Mutating a minibinder against a Bacteroidota HPt domain

The target was an HPt domain-containing protein from Bacteroidota.

Target sequence: MTRITDLTFLKTFTGDNSDKMKKYMNMFIQHCPGQLDLMNNHLQSQNYDALRATAHALKPQITYMGIKQGEDLIKGIEHRAGNKEEVEKLPVLLNEFSDICRKAIEELRQEAS

Starting binder sequence: MSKFQEKLLEAAEAGDYDKALEILKKRLEVQAEGIKKYGLGSPAEMRKDIREDVLEVYKASDKKPENLKQRIKLLEEVFDYLEELEELLKQ

A model of the two together, with the target as the first chain:
Amino acid sequence: MTRITDLTFLKTFTGDNSDKMKKYMNMFIQHCPGQLDLMNNHLQSQNYDALRATAHALKPQITYMGIKQGEDLIKGIEHRAGNKEEVEKLPVLLNEFSDICRKAIEELRQEAS
Amino acid sequence: MSKFQEKLLEAAEAGDYDKALEILKKRLEVQAEGIKKYGLGSPAEMRKDIREDVLEVYKASDKKPENLKQRIKLLEEVFDYLEELEELLKQ
Repeated sequence: MTRITDLTFLKTFTGDNSDKMKKYMNMFIQHCPGQLDLMNNHLQSQNYDALRATAHALKPQITYMGIKQGEDLIKGIEHRAGNKEEVEKLPVLLNEFSDICRKAIEELRQEAS
Repeated sequence: MSKFQEKLLEAAEAGDYDKALEILKKRLEVQAEGIKKYGLGSPAEMRKDIREDVLEVYKASDKKPENLKQRIKLLEEVFDYLEELEELLKQ
């Protein structure tokens, strides 16, 4: 089983306090799906400025949850949406990013239970 | 018990206050990074957490008189560094 998340940063940040770890993991679990939905809606509406802004706002959570496989994907979405470059690649990048996020959520649910 | 707490308490029980100080300063750096870069937590939470860590160090420590200077150094340096980080976070 390949781990999607790396909780090393979060464990040091919280002092590995169980309640605080669960708090931040649950915040991601609850928040991320809605942000993915917004990104998909912005892409389908060709609202690249809103897509960029949503991707930018989600990046910190991807980073501190240690989701390294998602970092290049979200940066790639942000860059292309912000510069309106290679926008034909955005549907695939967003699908791949969404798959990574779903796997991360599954891991975090097991860690938080 | 968390790995963080295990390392901190081991240092305190051994009377290794330089190591305990190193561990606490690293946590402060990570907490400040979380606040500044990721919007996690707050300076008030950082201060509260470090107070609790210092209290746990004293509870676990060997309070021999010959280690008094090191215990005072830990207290002073931890809170001095905390104050530095709090100032940086205002910018």

All structures and binding outcomes here were computer predictions, not measurements.

The first variant put lysine in place of the binder's Tyr38, which lay against the target's Phe9, Pro60, Thr63 and Tyr64. The bottom line was far poorer predicted binding. The variant could not be placed reliably on the target, perhaps because a flexible, charged side chain suited this largely nonpolar patch badly.

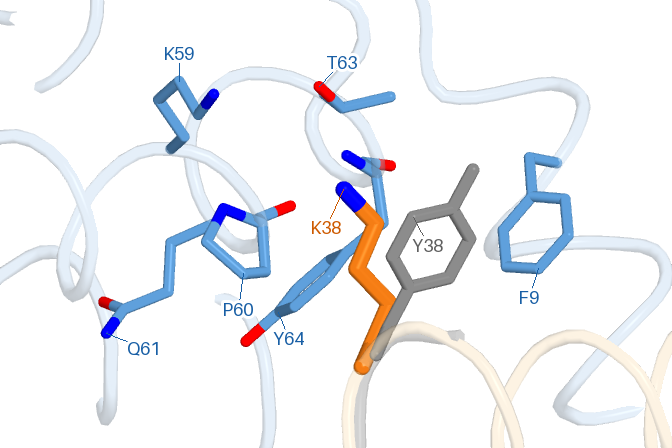
Lysine (orange) in place of Tyr38 (gray), overlaid on the parent's pose, with target residues including Phe9, Pro60 and Tyr64 in blue. Throughout, dashed lines are the polar contacts of just the one model drawn; the text follows the consensus of the predictions, so the two can differ.

Next came methionine in place of Phe4, a first-helix residue touching the target's Gly15. With this mutation in the parent, the best design so far, predicted binding held steady. Methionine made the same contact, which apparently needed no ring, and the parent stayed.

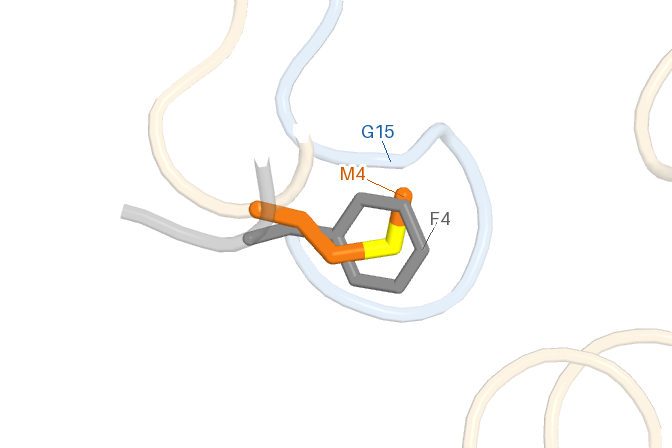
Methionine in place of Phe4, beside target Gly15.

Isoleucine in place of Leu40 altered a binder loop resting on the target's Phe13, Tyr24 and Tyr64. The change seemed to help predicted binding, and it was carried forward. Isoleucine met the same residues, so its branch nearer the backbone may simply have fitted their rings better.

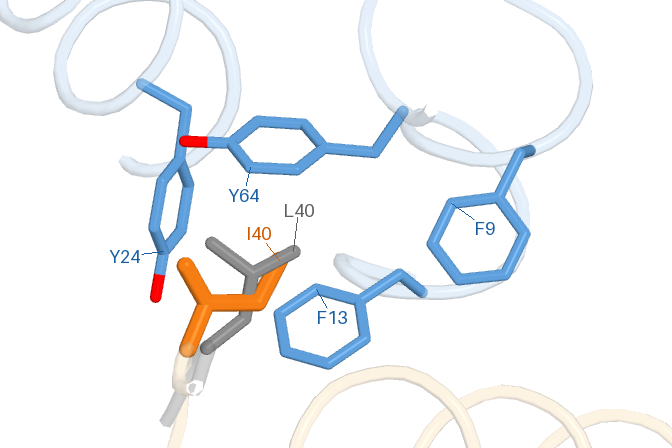
Isoleucine in place of Leu40, among target Phe13, Tyr24 and Tyr64.

Phenylalanine in place of Tyr38 removed the hydroxyl from the ring facing the target's Phe9, Pro60, Thr63 and Tyr64. This form was predicted to grip about as tightly, and was not adopted. The contacts all survived, suggesting that the ring mattered more than its hydroxyl.

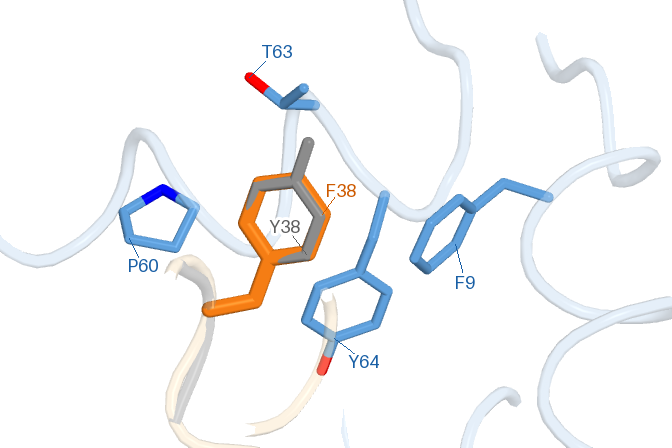
Phenylalanine in place of Tyr38, with target Phe9, Pro60, Thr63 and Tyr64.

In the second helix, arginine went in place of Gln31, which leaned on the target's Phe13. Against the parent, its predicted binding was judged far worse. Arginine gave up that contact and sat near the target's Lys20, while the binder's Arg27 lost its hold on target Thr14 and Gly15. Crowded positive charges were a likely cause.

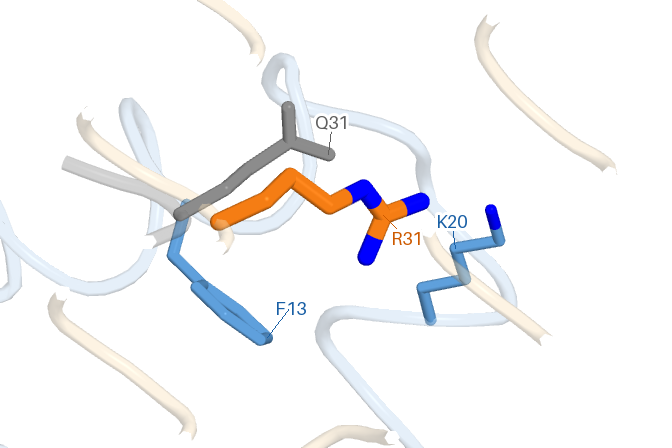
Arginine in place of Gln31, near target Phe13 and Lys20.

The next variant combined tyrosine in place of Phe4, beside the target's Gly15, with serine in place of Asn67 and lysine in place of Leu68, both off the interface in the fourth helix. Together they gave improved predicted affinity, and all three were kept. Tyrosine still touched Gly15 and the others made no lasting contact, so the source of the gain was unclear.

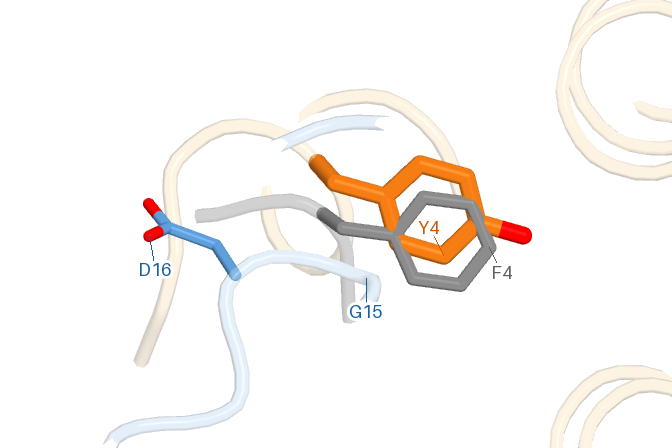
Tyrosine in place of Phe4, beside target Gly15 and Asp16.

Then came valine in place of Arg27, valine in place of Ile40 and glutamine in place of Glu45. On the target, the arginine had hydrogen-bonded to the backbone of Phe13 and Thr14, the isoleucine had met the aromatic cluster, and the glutamate had grazed Lys23. The upshot was far poorer predicted binding, with no dependable bound arrangement. Valine's side chain could not supply arginine's hydrogen bonds, a plausible cause, though not an isolated one.

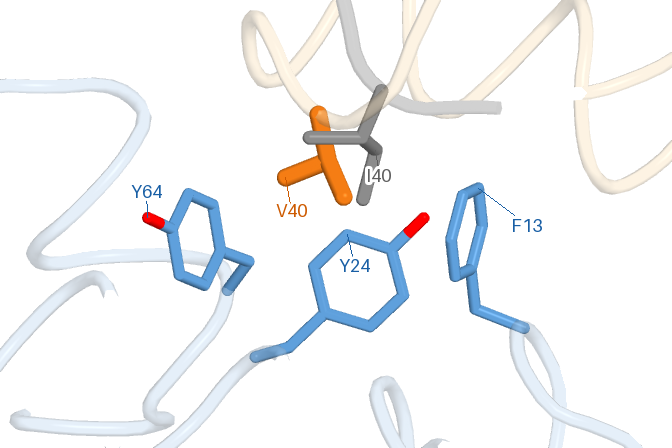
Valine in place of Ile40, with target Phe13, Tyr24 and Tyr64.

Lysine in place of Gln5 and alanine in place of Arg71 changed first- and fourth-helix positions that had no sustained contact with the target. When they entered the parent, predicted binding improved, and both were retained. Neither new residue engaged the target, so the contacts did not explain it.

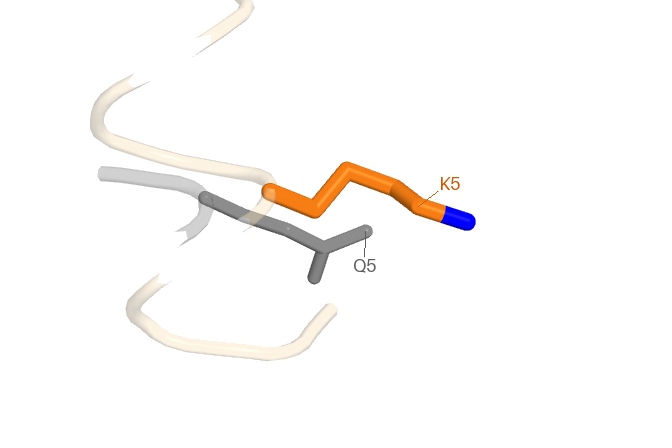
Lysine in place of Gln5, with no target residue near enough to draw.

Another variant carried tryptophan in place of Tyr4, glutamate in place of Gln31 and leucine in place of Tyr38, at positions touching the target's Gly15, Phe13 and the Pro60 patch, respectively. This form was predicted to grip far less tightly. No trustworthy complex emerged, and the added bulk, the new charge or the missing ring could each have contributed.

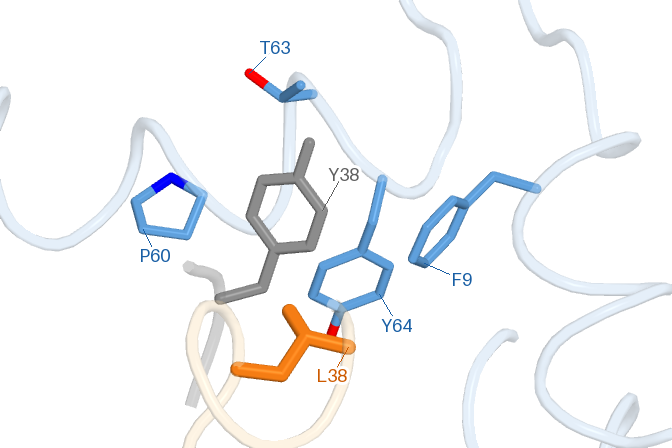
Leucine in place of Tyr38, overlaid on the parent's pose, with target Phe9, Pro60, Thr63 and Tyr64.

Valine in place of Ile40 was then tried alone, against the target's Phe13, Tyr24 and Tyr64. Compared with the parent, its computed binding was judged worse. Valine reached the same rings but, being one carbon smaller, probably filled the space less well.

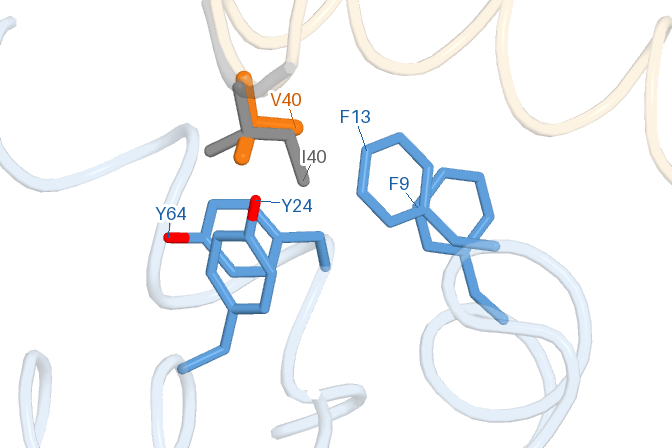
Valine in place of Ile40, among target Phe9, Phe13, Tyr24 and Tyr64.

In the first helix, lysine in place of Tyr4, which touched the target's Gly15, came with arginine in place of Lys7, which had no regular target partner. The pair compromised predicted affinity. Lys4 shifted to the target's Thr12, while Arg7 stayed unengaged. Leaving Gly15 may have been the cost, although the two mutations were not separated.

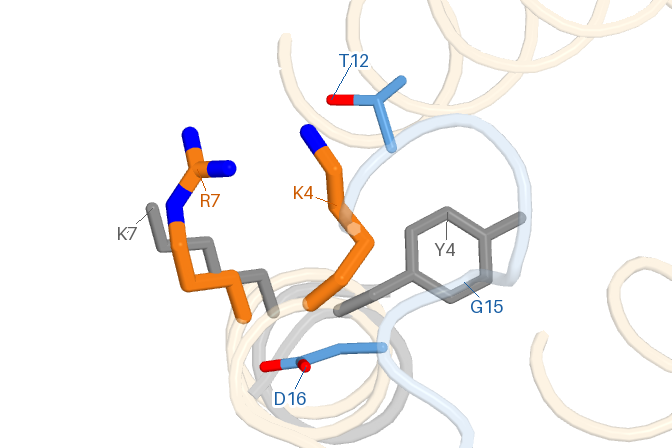
Lysine in place of Tyr4 and arginine in place of Lys7, with target Thr12, Gly15 and Asp16.

Methionine in place of Lys26 was paired with glutamine in place of Val30. The lysine had only brushed the target's Thr12, whereas the valine nestled against its Phe9, Thr12 and Phe13. The net result was far poorer predicted binding. Both positions kept their neighbours, and the binder's Glu45 even gained a salt bridge to target Lys20. A polar amide pressed against two nonpolar rings seemed the likelier problem.

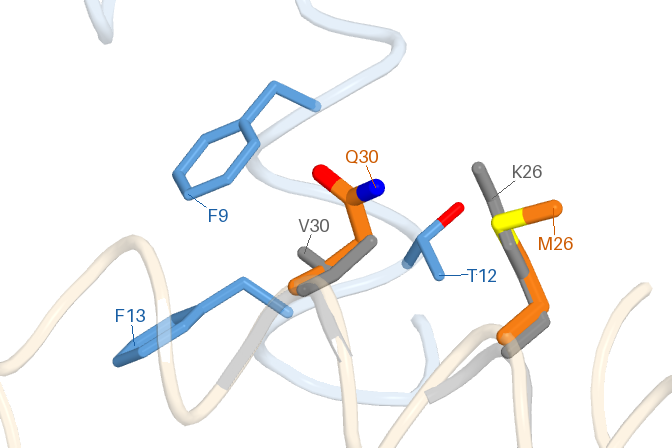
Glutamine in place of Val30 and methionine in place of Lys26, with target Phe9, Thr12 and Phe13.

Next were phenylalanine in place of Tyr4, by the target's Gly15, leucine in place of Ala12, off the interface, and glutamine in place of Arg27, which bonded to the target's backbone at Phe13 and Thr14. With these in the parent, predicted binding declined sharply. Phe4 kept its contact and Leu12 found none. Gln27 bonded to target Thr12 and Phe13, the binder's Val30 and Glu33 let go of target Phe9, and its Glu45 gained a salt bridge to target Lys23. The shorter glutamine may have shifted the helix, though the other mutations could have shared the blame.

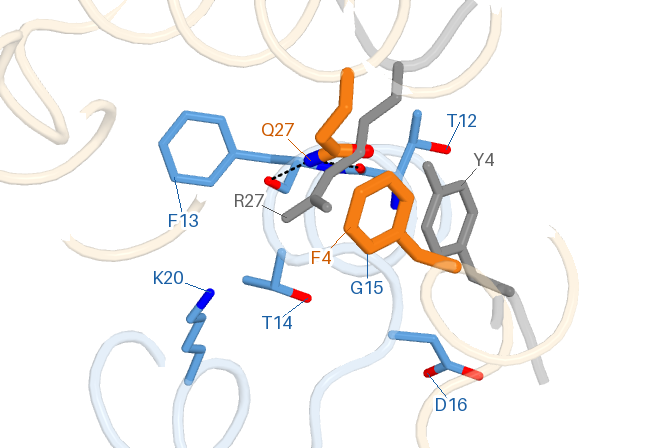
Glutamine in place of Arg27 and phenylalanine in place of Tyr4, with target Thr12 through Asp16 and Lys20.

Arginine in place of Lys3 and arginine in place of Lys26, which skimmed the target's Asp16 and Thr12 respectively, accompanied leucine in place of Tyr38 on the target's Pro60 patch. The combination seemed to hurt predicted binding. Arg3 lost its faint contact, Arg26 and Leu38 kept their partners, and the binder's Arg27 now also touched target Thr12. Leucine perhaps covered the patch less well than a flat ring.

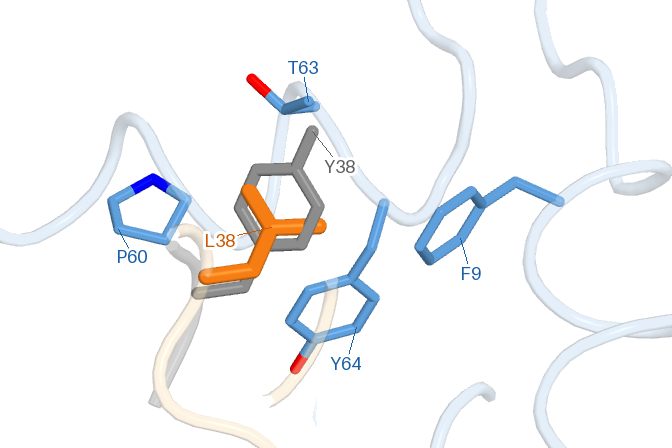
Leucine in place of Tyr38, with target Phe9, Pro60, Thr63 and Tyr64.

Arginine in place of Lys26, at the edge of the target's Thr12, then appeared alone. This form was predicted to grip about as tightly, so the parent stayed. Both the charge and the glancing contact were preserved, which pointed to position 38 or position 3 for the previous loss.

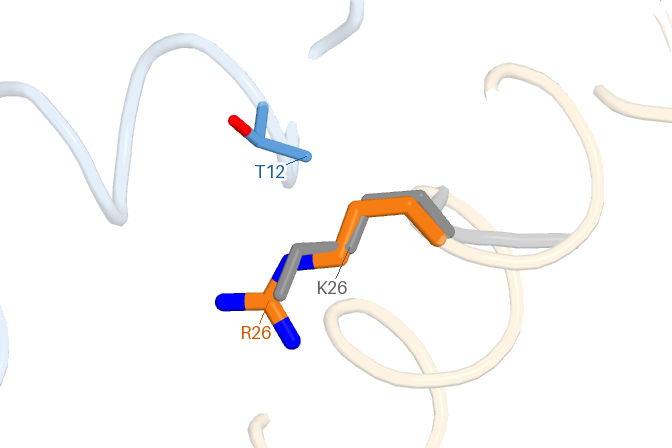
Arginine in place of Lys26, near target Thr12.

Leucine in place of Ile23, off the interface, came with glutamate in place of Gln31, on the target's Phe13, and glutamate in place of Asp49, a third-helix residue salt-bridged to the target's Lys20. Set against the parent, its predicted binding was judged far worse. Glu31 still touched Phe13, Glu49 kept the bridge and also lay against Lys20, and the binder's Arg27 no longer sat near that lysine. These contacts offered no clear explanation, though burying a charge against Phe13 may have been costly.

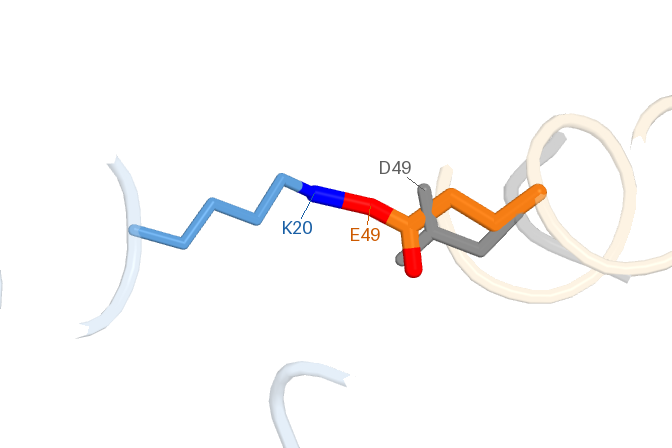
Glutamate in place of Asp49, with target Lys20.

Alanine in place of Lys26, which grazed the target's Thr12, was combined with leucine in place of Ile40, on the target's aromatic cluster. They gave a severely compromised predicted affinity. Alanine lost touch with Thr12, while leucine kept the same neighbours. Undoing the earlier gain at position 40 probably contributed, and losing the lysine may have added to it.

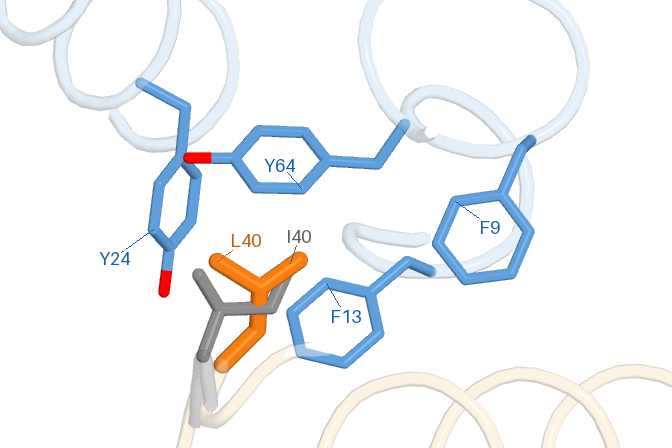
Leucine in place of Ile40, among target Phe9, Phe13, Tyr24 and Tyr64.

The best design therefore carried Tyr4, Lys5, Ile40, Ser67, Lys68 and Ala71. Its interface was confidently modelled, and its predicted binding was far better than at the start.

Final binder sequence: MSKYKEKLLEAAEAGDYDKALEILKKRLEVQAEGIKKYGIGSPAEMRKDIREDVLEVYKASDKKPESKKQAIKLLEEVFDYLEELEELLKQ

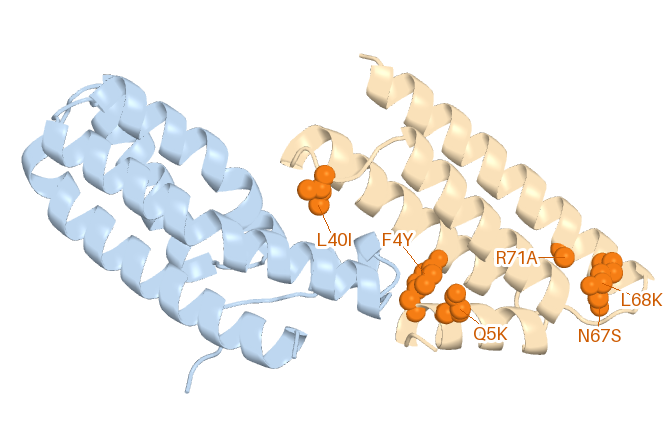
The final complex, with the target pale blue, the binder pale orange and the mutated side chains as orange spheres.

The predictions favored closely fitting nonpolar side chains over the target's Phe9, Phe13, Tyr24 and Tyr64. On the binder, that meant tyrosine or phenylalanine at 38, isoleucine rather than leucine or valine at 40, and probably a small hydrophobic residue at 30. Around this core, the favored design kept Arg27 and Ser2 bonding to the target's backbone, neutral Gln31 on target Phe13, a sizeable uncharged residue at 4 against target Gly15, and Asp49 paired with target Lys20. Mutations away from the interface also helped, for reasons the contacts did not reveal. The predictions went against lysine at 38 and arginine at 31 and, less certainly because other mutations came along, against leucine at 38, glutamate at 31, glutamine at 30, lysine at 4 and the loss of Arg27.